Scientist: The target is a cupin domain protein from Xanthobacter, annotated as an (S)-ureidoglycine aminohydrolase. The nanobody binder sits against its strands and neighbouring loops.

Target sequence: MMPMRHRIREAAMTVRSIRFDPRPAVEAASSTTVHEWYQDRTGAFSAGFWASHPCEIAVTYEEDEFCVLIEGTVELTDASGHTETYEAGASFLIPSGFTGTWKSVTAVRKFYVVHLPKAPAAQTSTG

Starting nanobody: QVQLVESGGGLVQAGGSLRLSCAASGSTKRNVIPGWYRQAPGKERELVAAIRRRGMKAYADSVKGRFTISRDNAKNTVYLQMNSLKPEDTAVYYCNFIFGYTPYGYTDNDEYWGKGTPVTVSS

This is the structural model for those sequences.
């Protein structure tokens, strides 16, 4: 059995899993709330929960977003006018390049994971 | 702790432009999703625009094509460029920063709001 100080040192050096609290988002004064539970050091990867009252917003994505809809109904309409409807329990991905409309038909809550595609070396390129 | 300072509001004629600024003082290395909201008299506060660090912008349909959200990470400042203003855009505009969780922090839903900057668009 390892000594207590050794366990403490070992635990402090260990990369550890992060618990996300699945409780409903706290109602805010705004029409949306966000609880982002993780972001990596570069900001290219993040995860959390998002909620909104019924709303319709225009969105443009330069990142991939994976979603699991926990509550409510969403209509996603793309640039061609095609609409997908998602209900609670659905998993879907909004890929980078998406331009369209997110409609929270009801109040909604989702789990999300975001991946910002690796910035090409062009972040250091001549503009 | 973070303080938000809004500026750039005022009176403008329809068709005109304004640029709102929201500067955050204090530590801003936490995950933030800045946004602009507005509230007209007798109406609910509504989302105007939001920006995730580098990869997503969202706009209310009523401002799409006329308003542009941007941020300057070096200055910890978020901007709202408002063009082709209409009397319907008259409202108090609020900056909001939502701080996300860190593995070492408890504050899961720390929201910071500015005090608001009034915008009046005359016809």
């Amino acid at each position: 059995m390892m000594p207590m100080r050794h366990r403490i040192r070992e635990a402090a050096m260990t990369v550890r899993s992060i618990r996300f609290d699945p409780r409903p988002a706290v109602e805010a004064a705004s029409s949306t709330t966000v609880h982002e539970w993780y972001q990596d050091r570069t900001g290219a990867f993040s995860a959390g929960f998002w909620a909104s009252h019924p709303c319709e917003i225009a969105v443009t994505y330069e990142e991939d977003e994976f979603c699991v809809l926990i509550e409510g109904t969403v209509e996603l309409t793309d640039a061609s006018g095609h609409t997908e409807t998602y209900e609670a329990g659905a998993s879907f991905l909004i890929p980078s390049g998406f331009t369209g409309t997110w409609k929270s038909v009801t109040a909604v809550r989702k789990f999300y994971v975001v991946h910002l595609p690796k910035a090409p070396a062009a972040q250091t390129s001549t503009g | 702790q973070v303080q938000l300072v809004e500026s750039g509001g005022g009176l403008v004629q329809a068709g005109g432009s304004l640029r709102l600024s929201c500067a955050a003082s204090g530590s801003t290395k936490r995950n933030v999703i800045p946004g602009w909201y507005r509230q007209a008299p007798g109406k609910e506060r509504e989302l105007v625009a939001a920006i995730r660090r580098r990869g997503m912008k969202a706009y209310a349909d009523s401002v799409k094509g006329r308003f542009t959200i941007s941020r300057d990470n070096a200055k910890n400042t978020v901007y709202l460029q408002m063009n082709s203003l209409k009397p319907e855009d008259t409202a108090v505009y609020y900056c909001n920063f939502i701080f996300g969780y860190t593995p070492y922090g408890y504050t899961d839903n720390d929201e910071y709001w500015g005090k608001g900057t009034p915008v009046t668009v005359s016809s």

What does the site look like?

Colleague: Numbering each chain sequentially, CDR2 pairs with the target's strand at Ala58 and Thr60, near acidic Glu62 and Glu63. CDR1 and CDR3 meet the target from Val34 to Gln39. The structures are computed, and every outcome reflects a prediction model's rating of the interface, not a measurement.

Scientist: The first trial puts alanine in place of Arg54 and serine in place of Met56, in CDR2. What happens?

Colleague: It ranks higher and becomes the best design so far. Arg54 only grazes the target, whereas alanine nestles against its Glu63 and Leu116. Serine keeps methionine's contact with target Tyr61 and adds hydrogen bonds to Glu63 and the Glu62 backbone. Small side chains may fit better here, though the pose shifts and Gly55 loses its backbone bonds.

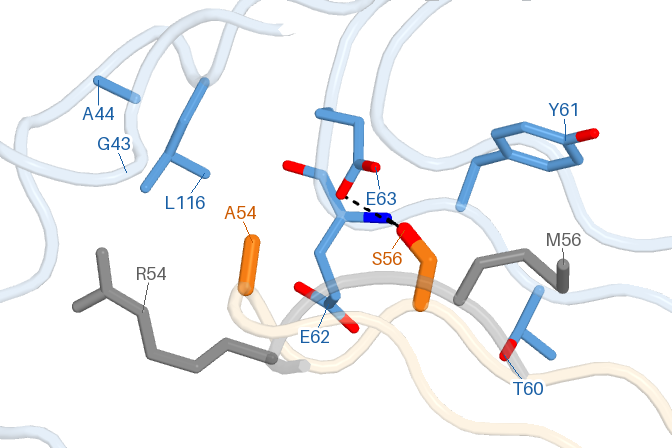
Ala54 and Ser56 near target Tyr61, Glu62, Glu63 and Leu116, with old side chains gray, new ones orange and target residues blue. Each close-up shows one of several predicted models, with close polar atoms joined by dashes; the text follows the consensus of the predictions, so the two can differ.

Scientist: On that design, what about valine in place of Ile33 and serine in place of Ala58?

Colleague: It scores far below, with no reliable placement on the target. Ile33, in CDR1, rests on target Glu36, and shorter valine may not reach. The binder's Ala58 has little contact to lose.

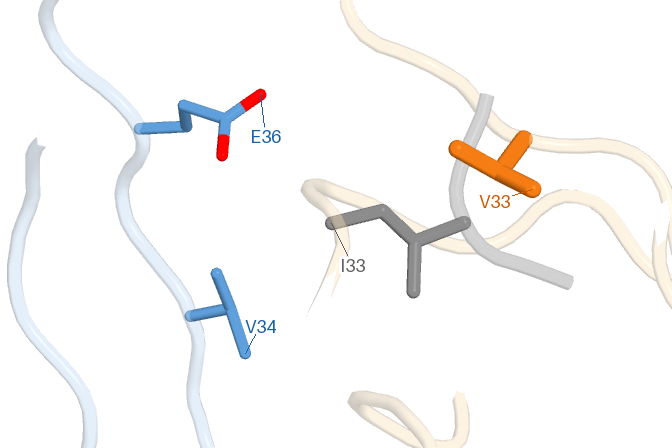
Valine in place of Ile33, near target Val34 and Glu36.

Scientist: And arginine in place of Asn31, isoleucine in place of Ala54, tryptophan in place of Tyr101 and alanine in place of Pro103?

Colleague: The predicted effect is strongly negative, and the binding position becomes uncertain. Asn31 hydrogen-bonds to target Gln39, while CDR3's Tyr101 and Pro103 lie against target Ile18, Trp37 and Tyr38. Added bulk or a looser loop could disturb this.

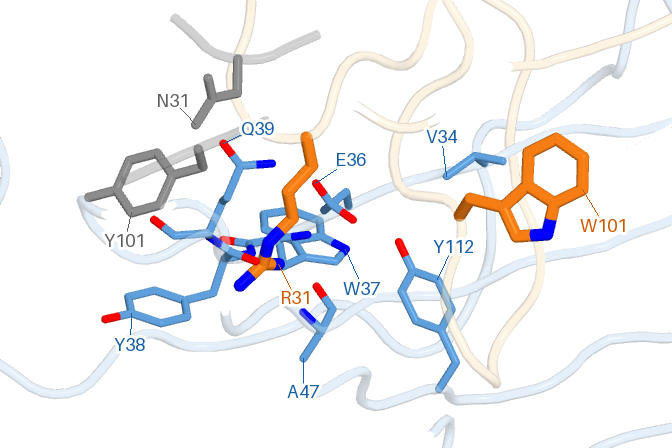
Trp101 and Arg31, overlaid on the earlier pose, near target Glu36, Trp37 and Gln39.

Scientist: How about glutamine in place of Gly55, glycine in place of Ser56, valine in place of Ile98 and leucine in place of Gly100?

Colleague: It ranks far lower, without a dependable pose. Glycine lacks the hydroxyl that Ser56 offers target Glu63, and valine shortens a CDR3 contact with target Val34. Either might contribute.

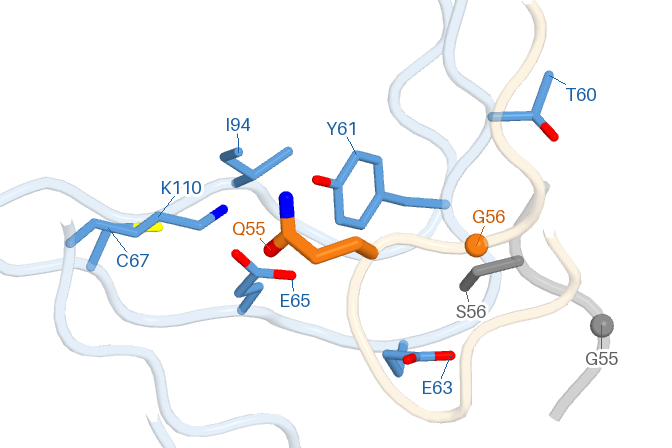
Gln55 and Gly56, overlaid on the earlier pose, near target Tyr61 and Glu63.

Scientist: What of glutamate in place of Ser56, with valine in place of Ile98?

Colleague: That is a much poorer predicted binder, with no settled placement. Glutamate would bring negative charge beside target Glu63. But both trials that remove Ser56 also carry Val98, so the causes can't be separated.

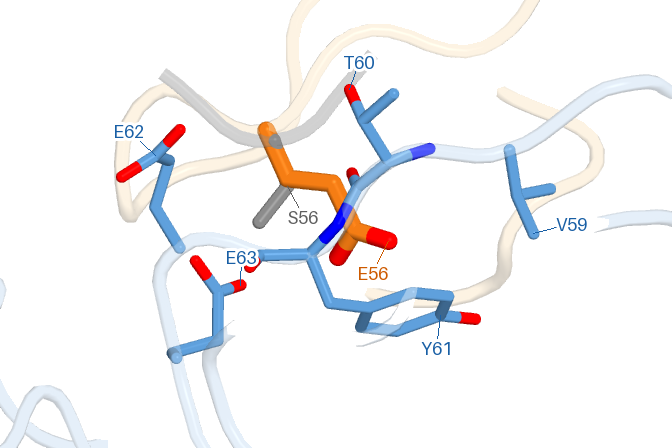
Glu56, overlaid on the earlier pose, near target Glu62 and Glu63.

Scientist: In CDR1, histidine in place of Asn31 and arginine in place of Ile33?

Colleague: It scores far below the best design so far, and its pose is unresolved. The substitutions may disrupt Asn31's bond to target Gln39 and Ile33's fit against Glu36, despite arginine's complementary charge.

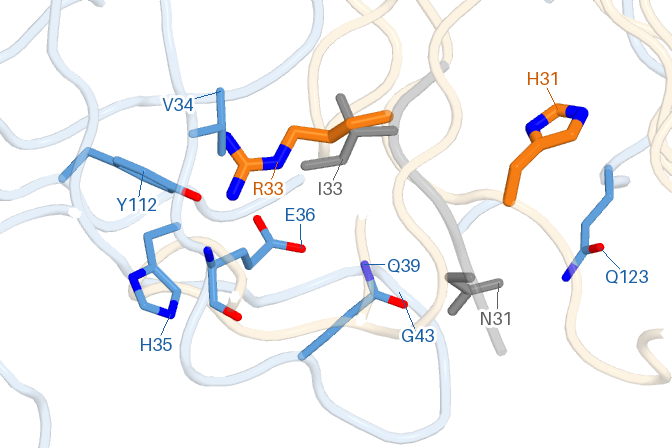
Arg33 and His31, overlaid on the earlier pose, near target Glu36 and Gln39.

Scientist: What about phenylalanine in place of Ala58 and tyrosine in place of Thr102?

Colleague: It ranks far higher, and both carry forward. Each old residue hardly meets the target. Now Phe58 covers the target's Ile57, Val59 and Tyr61, and CDR3's Tyr102 reaches its Ile18. Burying these hydrophobic surfaces plausibly outweighs the contacts Ile33 and Tyr101 lose as the pose moves.

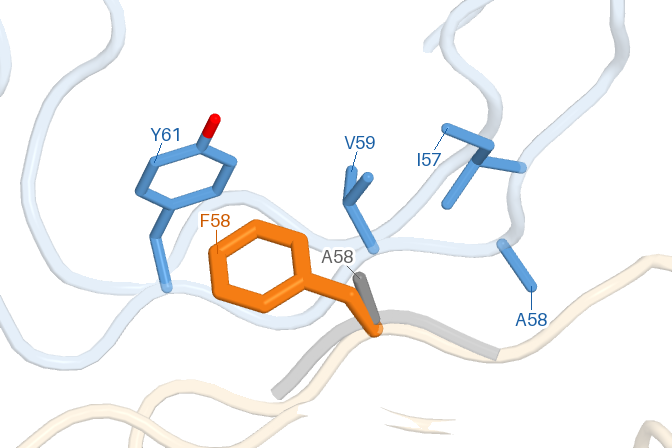
Phenylalanine in place of Ala58, near target Ile57, Val59 and Tyr61.

Scientist: From there, leucine in place of Ile98 and tyrosine in place of Asp110?

Colleague: It ranks about level, so neither is kept. Leucine touches target Val34 just as isoleucine does, and CDR3 position 110 makes no consistent contact either way.

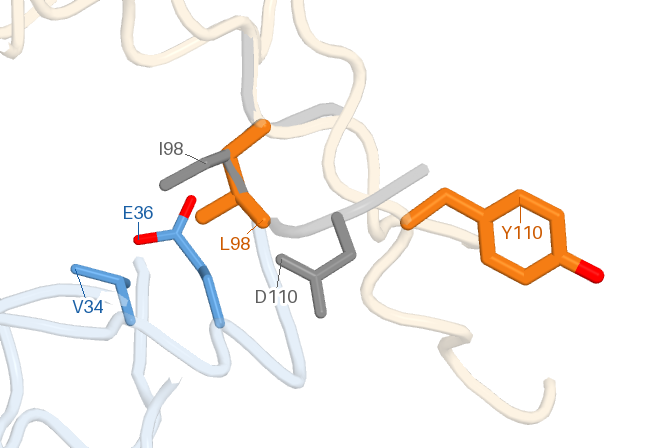
Tyr110 and Leu98 near target Val34 and Glu36, with the old binder overlaid on the new pose.

Scientist: And lysine in place of Arg52, with alanine in place of Gly55?

Colleague: The predicted effect is large and negative. Lysine keeps the salt bridge to target Glu65 but loses arginine's contact with Glu63. Ala55 meets target Glu62, yet the pose shifts and Ala54 leaves target Glu63 and Leu116. Arginine's broader tip may seat CDR2 better, or the turn may need glycine.

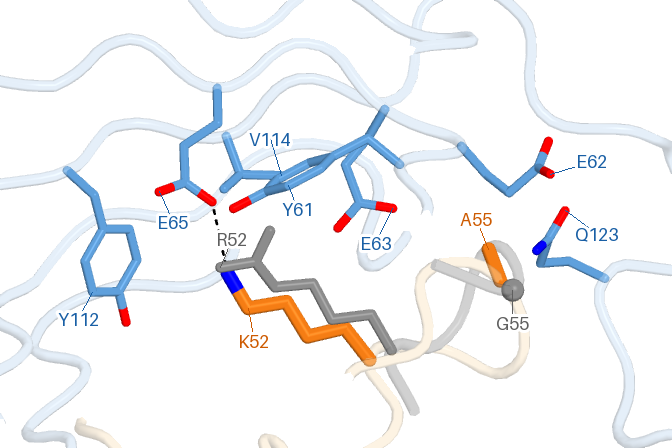
Lys52 and Ala55 near target Glu62, Glu63 and Glu65.

Scientist: What about leucine in place of Asn31, methionine in place of Phe58, arginine in place of Tyr106 and alanine in place of Thr107?

Colleague: It is a far poorer predicted binder. Methionine retains target Ile57 and Val59 but misses Tyr61, and CDR3's Arg106 only brushes target Trp37, where tyrosine sits firmly. Losing aromatic packing is a plausible cause, since positions 31 and 107 contribute little contact.

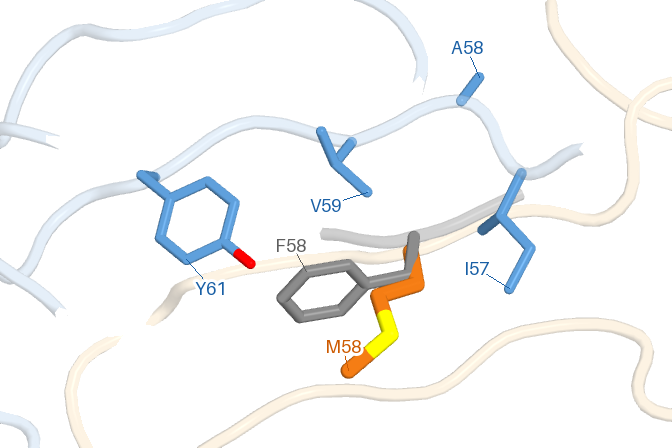
Methionine in place of Phe58, near target Ile57, Val59 and Tyr61.

Scientist: Glutamine in place of Lys57 and phenylalanine in place of Tyr106?

Colleague: It ranks much lower, with no trustworthy pose. Lys57 bonds to target Thr60 through its backbone, and phenylalanine keeps a ring for target Trp37, so the contacts don't explain this.

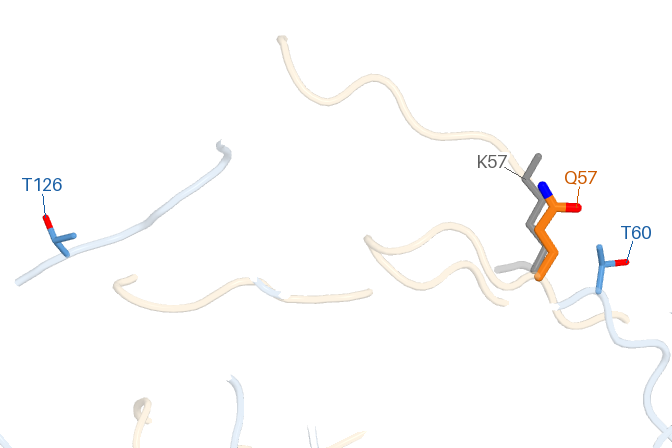
Glutamine in place of Lys57, near target Thr60.

Scientist: How does tyrosine in place of Ala54 fare, with arginine in place of Tyr106?

Colleague: It scores far below. Tyr54 keeps target Leu116 and reaches the loop from Thr42 to Ala44, but gives up Glu63 as the pose moves. Arg106 again has little hold on target Trp37. The ring's new contacts apparently don't compensate.

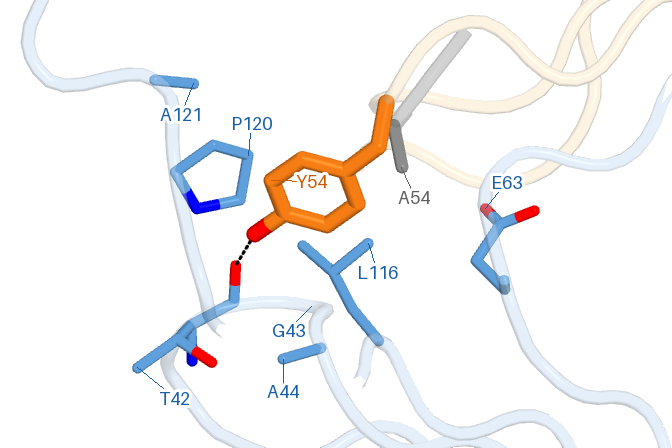
Tyrosine in place of Ala54, near target Thr42, Gly43, Glu63 and Leu116.

Scientist: And valine in place of Ile33, phenylalanine in place of Arg52, methionine in place of Arg53 and aspartate in place of Tyr106?

Colleague: The predicted effect is heavily negative, leaving no clear placement. Phenylalanine cannot replace Arg52's salt bridge to target Glu65, and the substitutions together make the binder less positive against an acidic site. Contacts with target Val34, Gly43 and Trp37 are also at risk.

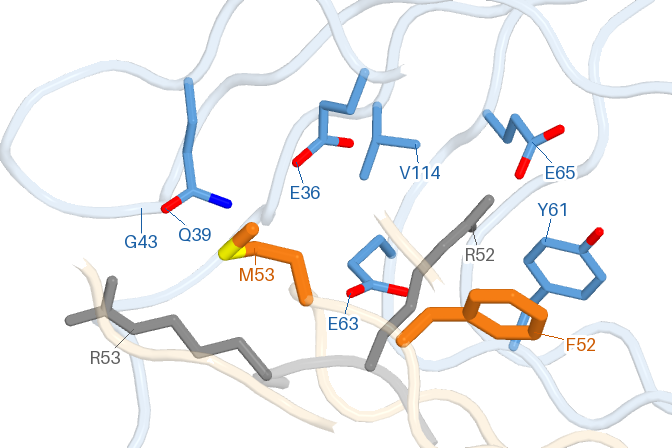
Met53 and Phe52, overlaid on the earlier pose, near target Gly43, Glu63 and Glu65.

Scientist: In CDR3, phenylalanine in place of Gly100, aspartate in place of Tyr104, alanine in place of Tyr106 and serine in place of Thr107?

Colleague: It is a better predicted binder and becomes the best design so far. Glycine hardly reaches the target, while Phe100 spans its Glu36 to Gln39. Ser107 gains packing and a hydrogen bond to the backbone of target Trp37. These may compensate for Ala106 leaving Trp37 and Ile98 leaving Val34 in the shifted pose. Position 104 makes no lasting contact.

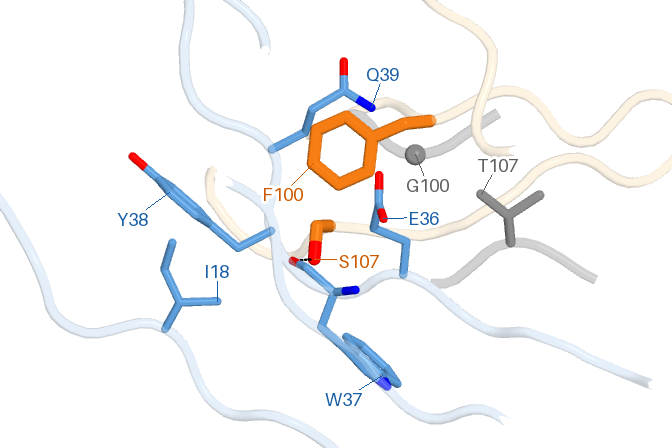
Phe100 and Ser107 near target Glu36, Trp37, Tyr38 and Gln39.

Scientist: On that design, lysine in place of Arg52, leucine in place of Lys57, threonine in place of Ile98 and leucine in place of Phe100?

Colleague: It ranks far lower, and its position is uncertain. Arg52 by now bridges target Glu36 and Glu63, which lysine may not manage, and leucine offers less surface than Phe100. Neither is tested alone.

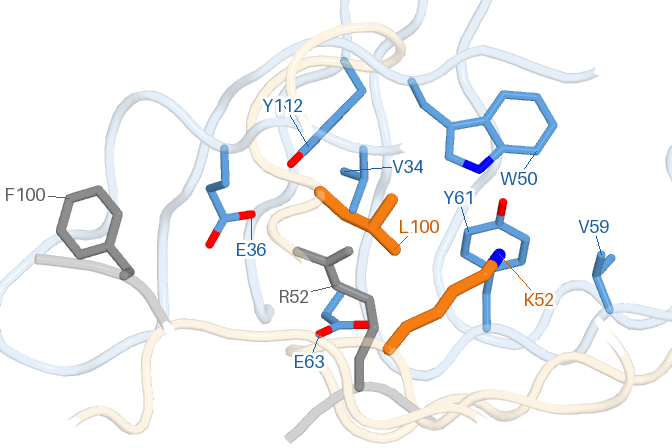
Lys52 and Leu100, overlaid on the earlier pose, near target Glu36 and Glu63.

Scientist: What about glutamine in place of Arg30, aspartate in place of Tyr59, glutamate in place of Asp108 and serine in place of Asn109?

Colleague: It scores far below. CDR1's Arg30 hydrogen-bonds to target Gln39 and the backbone of Asp40 and Arg41, and CDR3's Asn109 holds target His35 and Glu36. Their shorter replacements lose all this, which likely matters. Asp59 keeps its backbone pairing, while position 108 has little contact to lose.

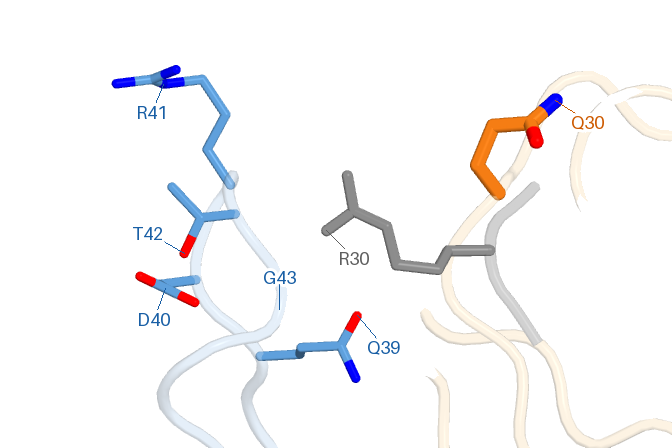
Glutamine in place of Arg30, near target Gln39, Asp40, Arg41 and Thr42.

Scientist: Which design is best overall?

Colleague: The one with Ala54, Ser56, Phe58, Phe100, Tyr102, Asp104, Ala106 and Ser107. It ranks far higher than the start, with a confidently predicted interface.

Final sequence: QVQLVESGGGLVQAGGSLRLSCAASGSTKRNVIPGWYRQAPGKERELVAAIRRAGSKFYADSVKGRFTISRDNAKNTVYLQMNSLKPEDTAVYYCNFIFFYYPDGASDNDEYWGKGTPVTVSS

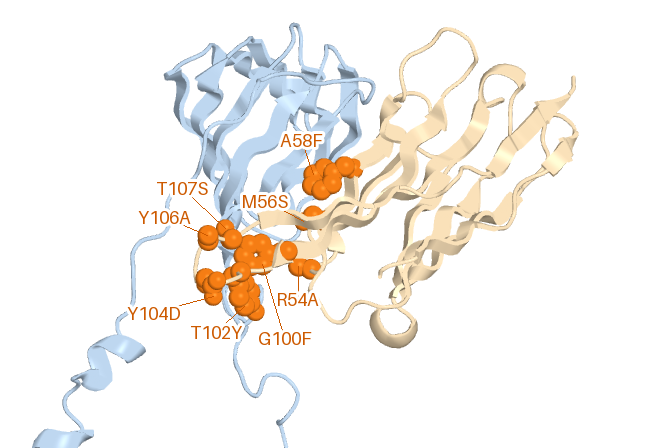
The final complex, target pale blue and binder pale orange, with side chains that differ from the start as orange spheres.

Scientist: So what does this target want?

Colleague: Substitutions come in groups, so single preferences are inferences. The predictions favor aromatic rings at binder position 58, over target Val59 and Tyr61, and at 100, along target Glu36 to Gln39. Tyr102 accompanies the largest gain but makes no steady contact in the final pose. At the acidic patch, they favor arginine at 52, a small residue at 54 and a small hydrogen-bond donor at 56. Arg30, Ser107 and Asn109 supply further hydrogen bonds, while binder positions 57 and 59 pair with the target's strand and framework residues Tyr37, Arg45 and Leu47 hold its edge from Ala29 to Thr32. They argue against bulk at 54, negative charge at 56, replacing Arg52, Gly55 or Ile33, and giving up the rings at 58 and 100.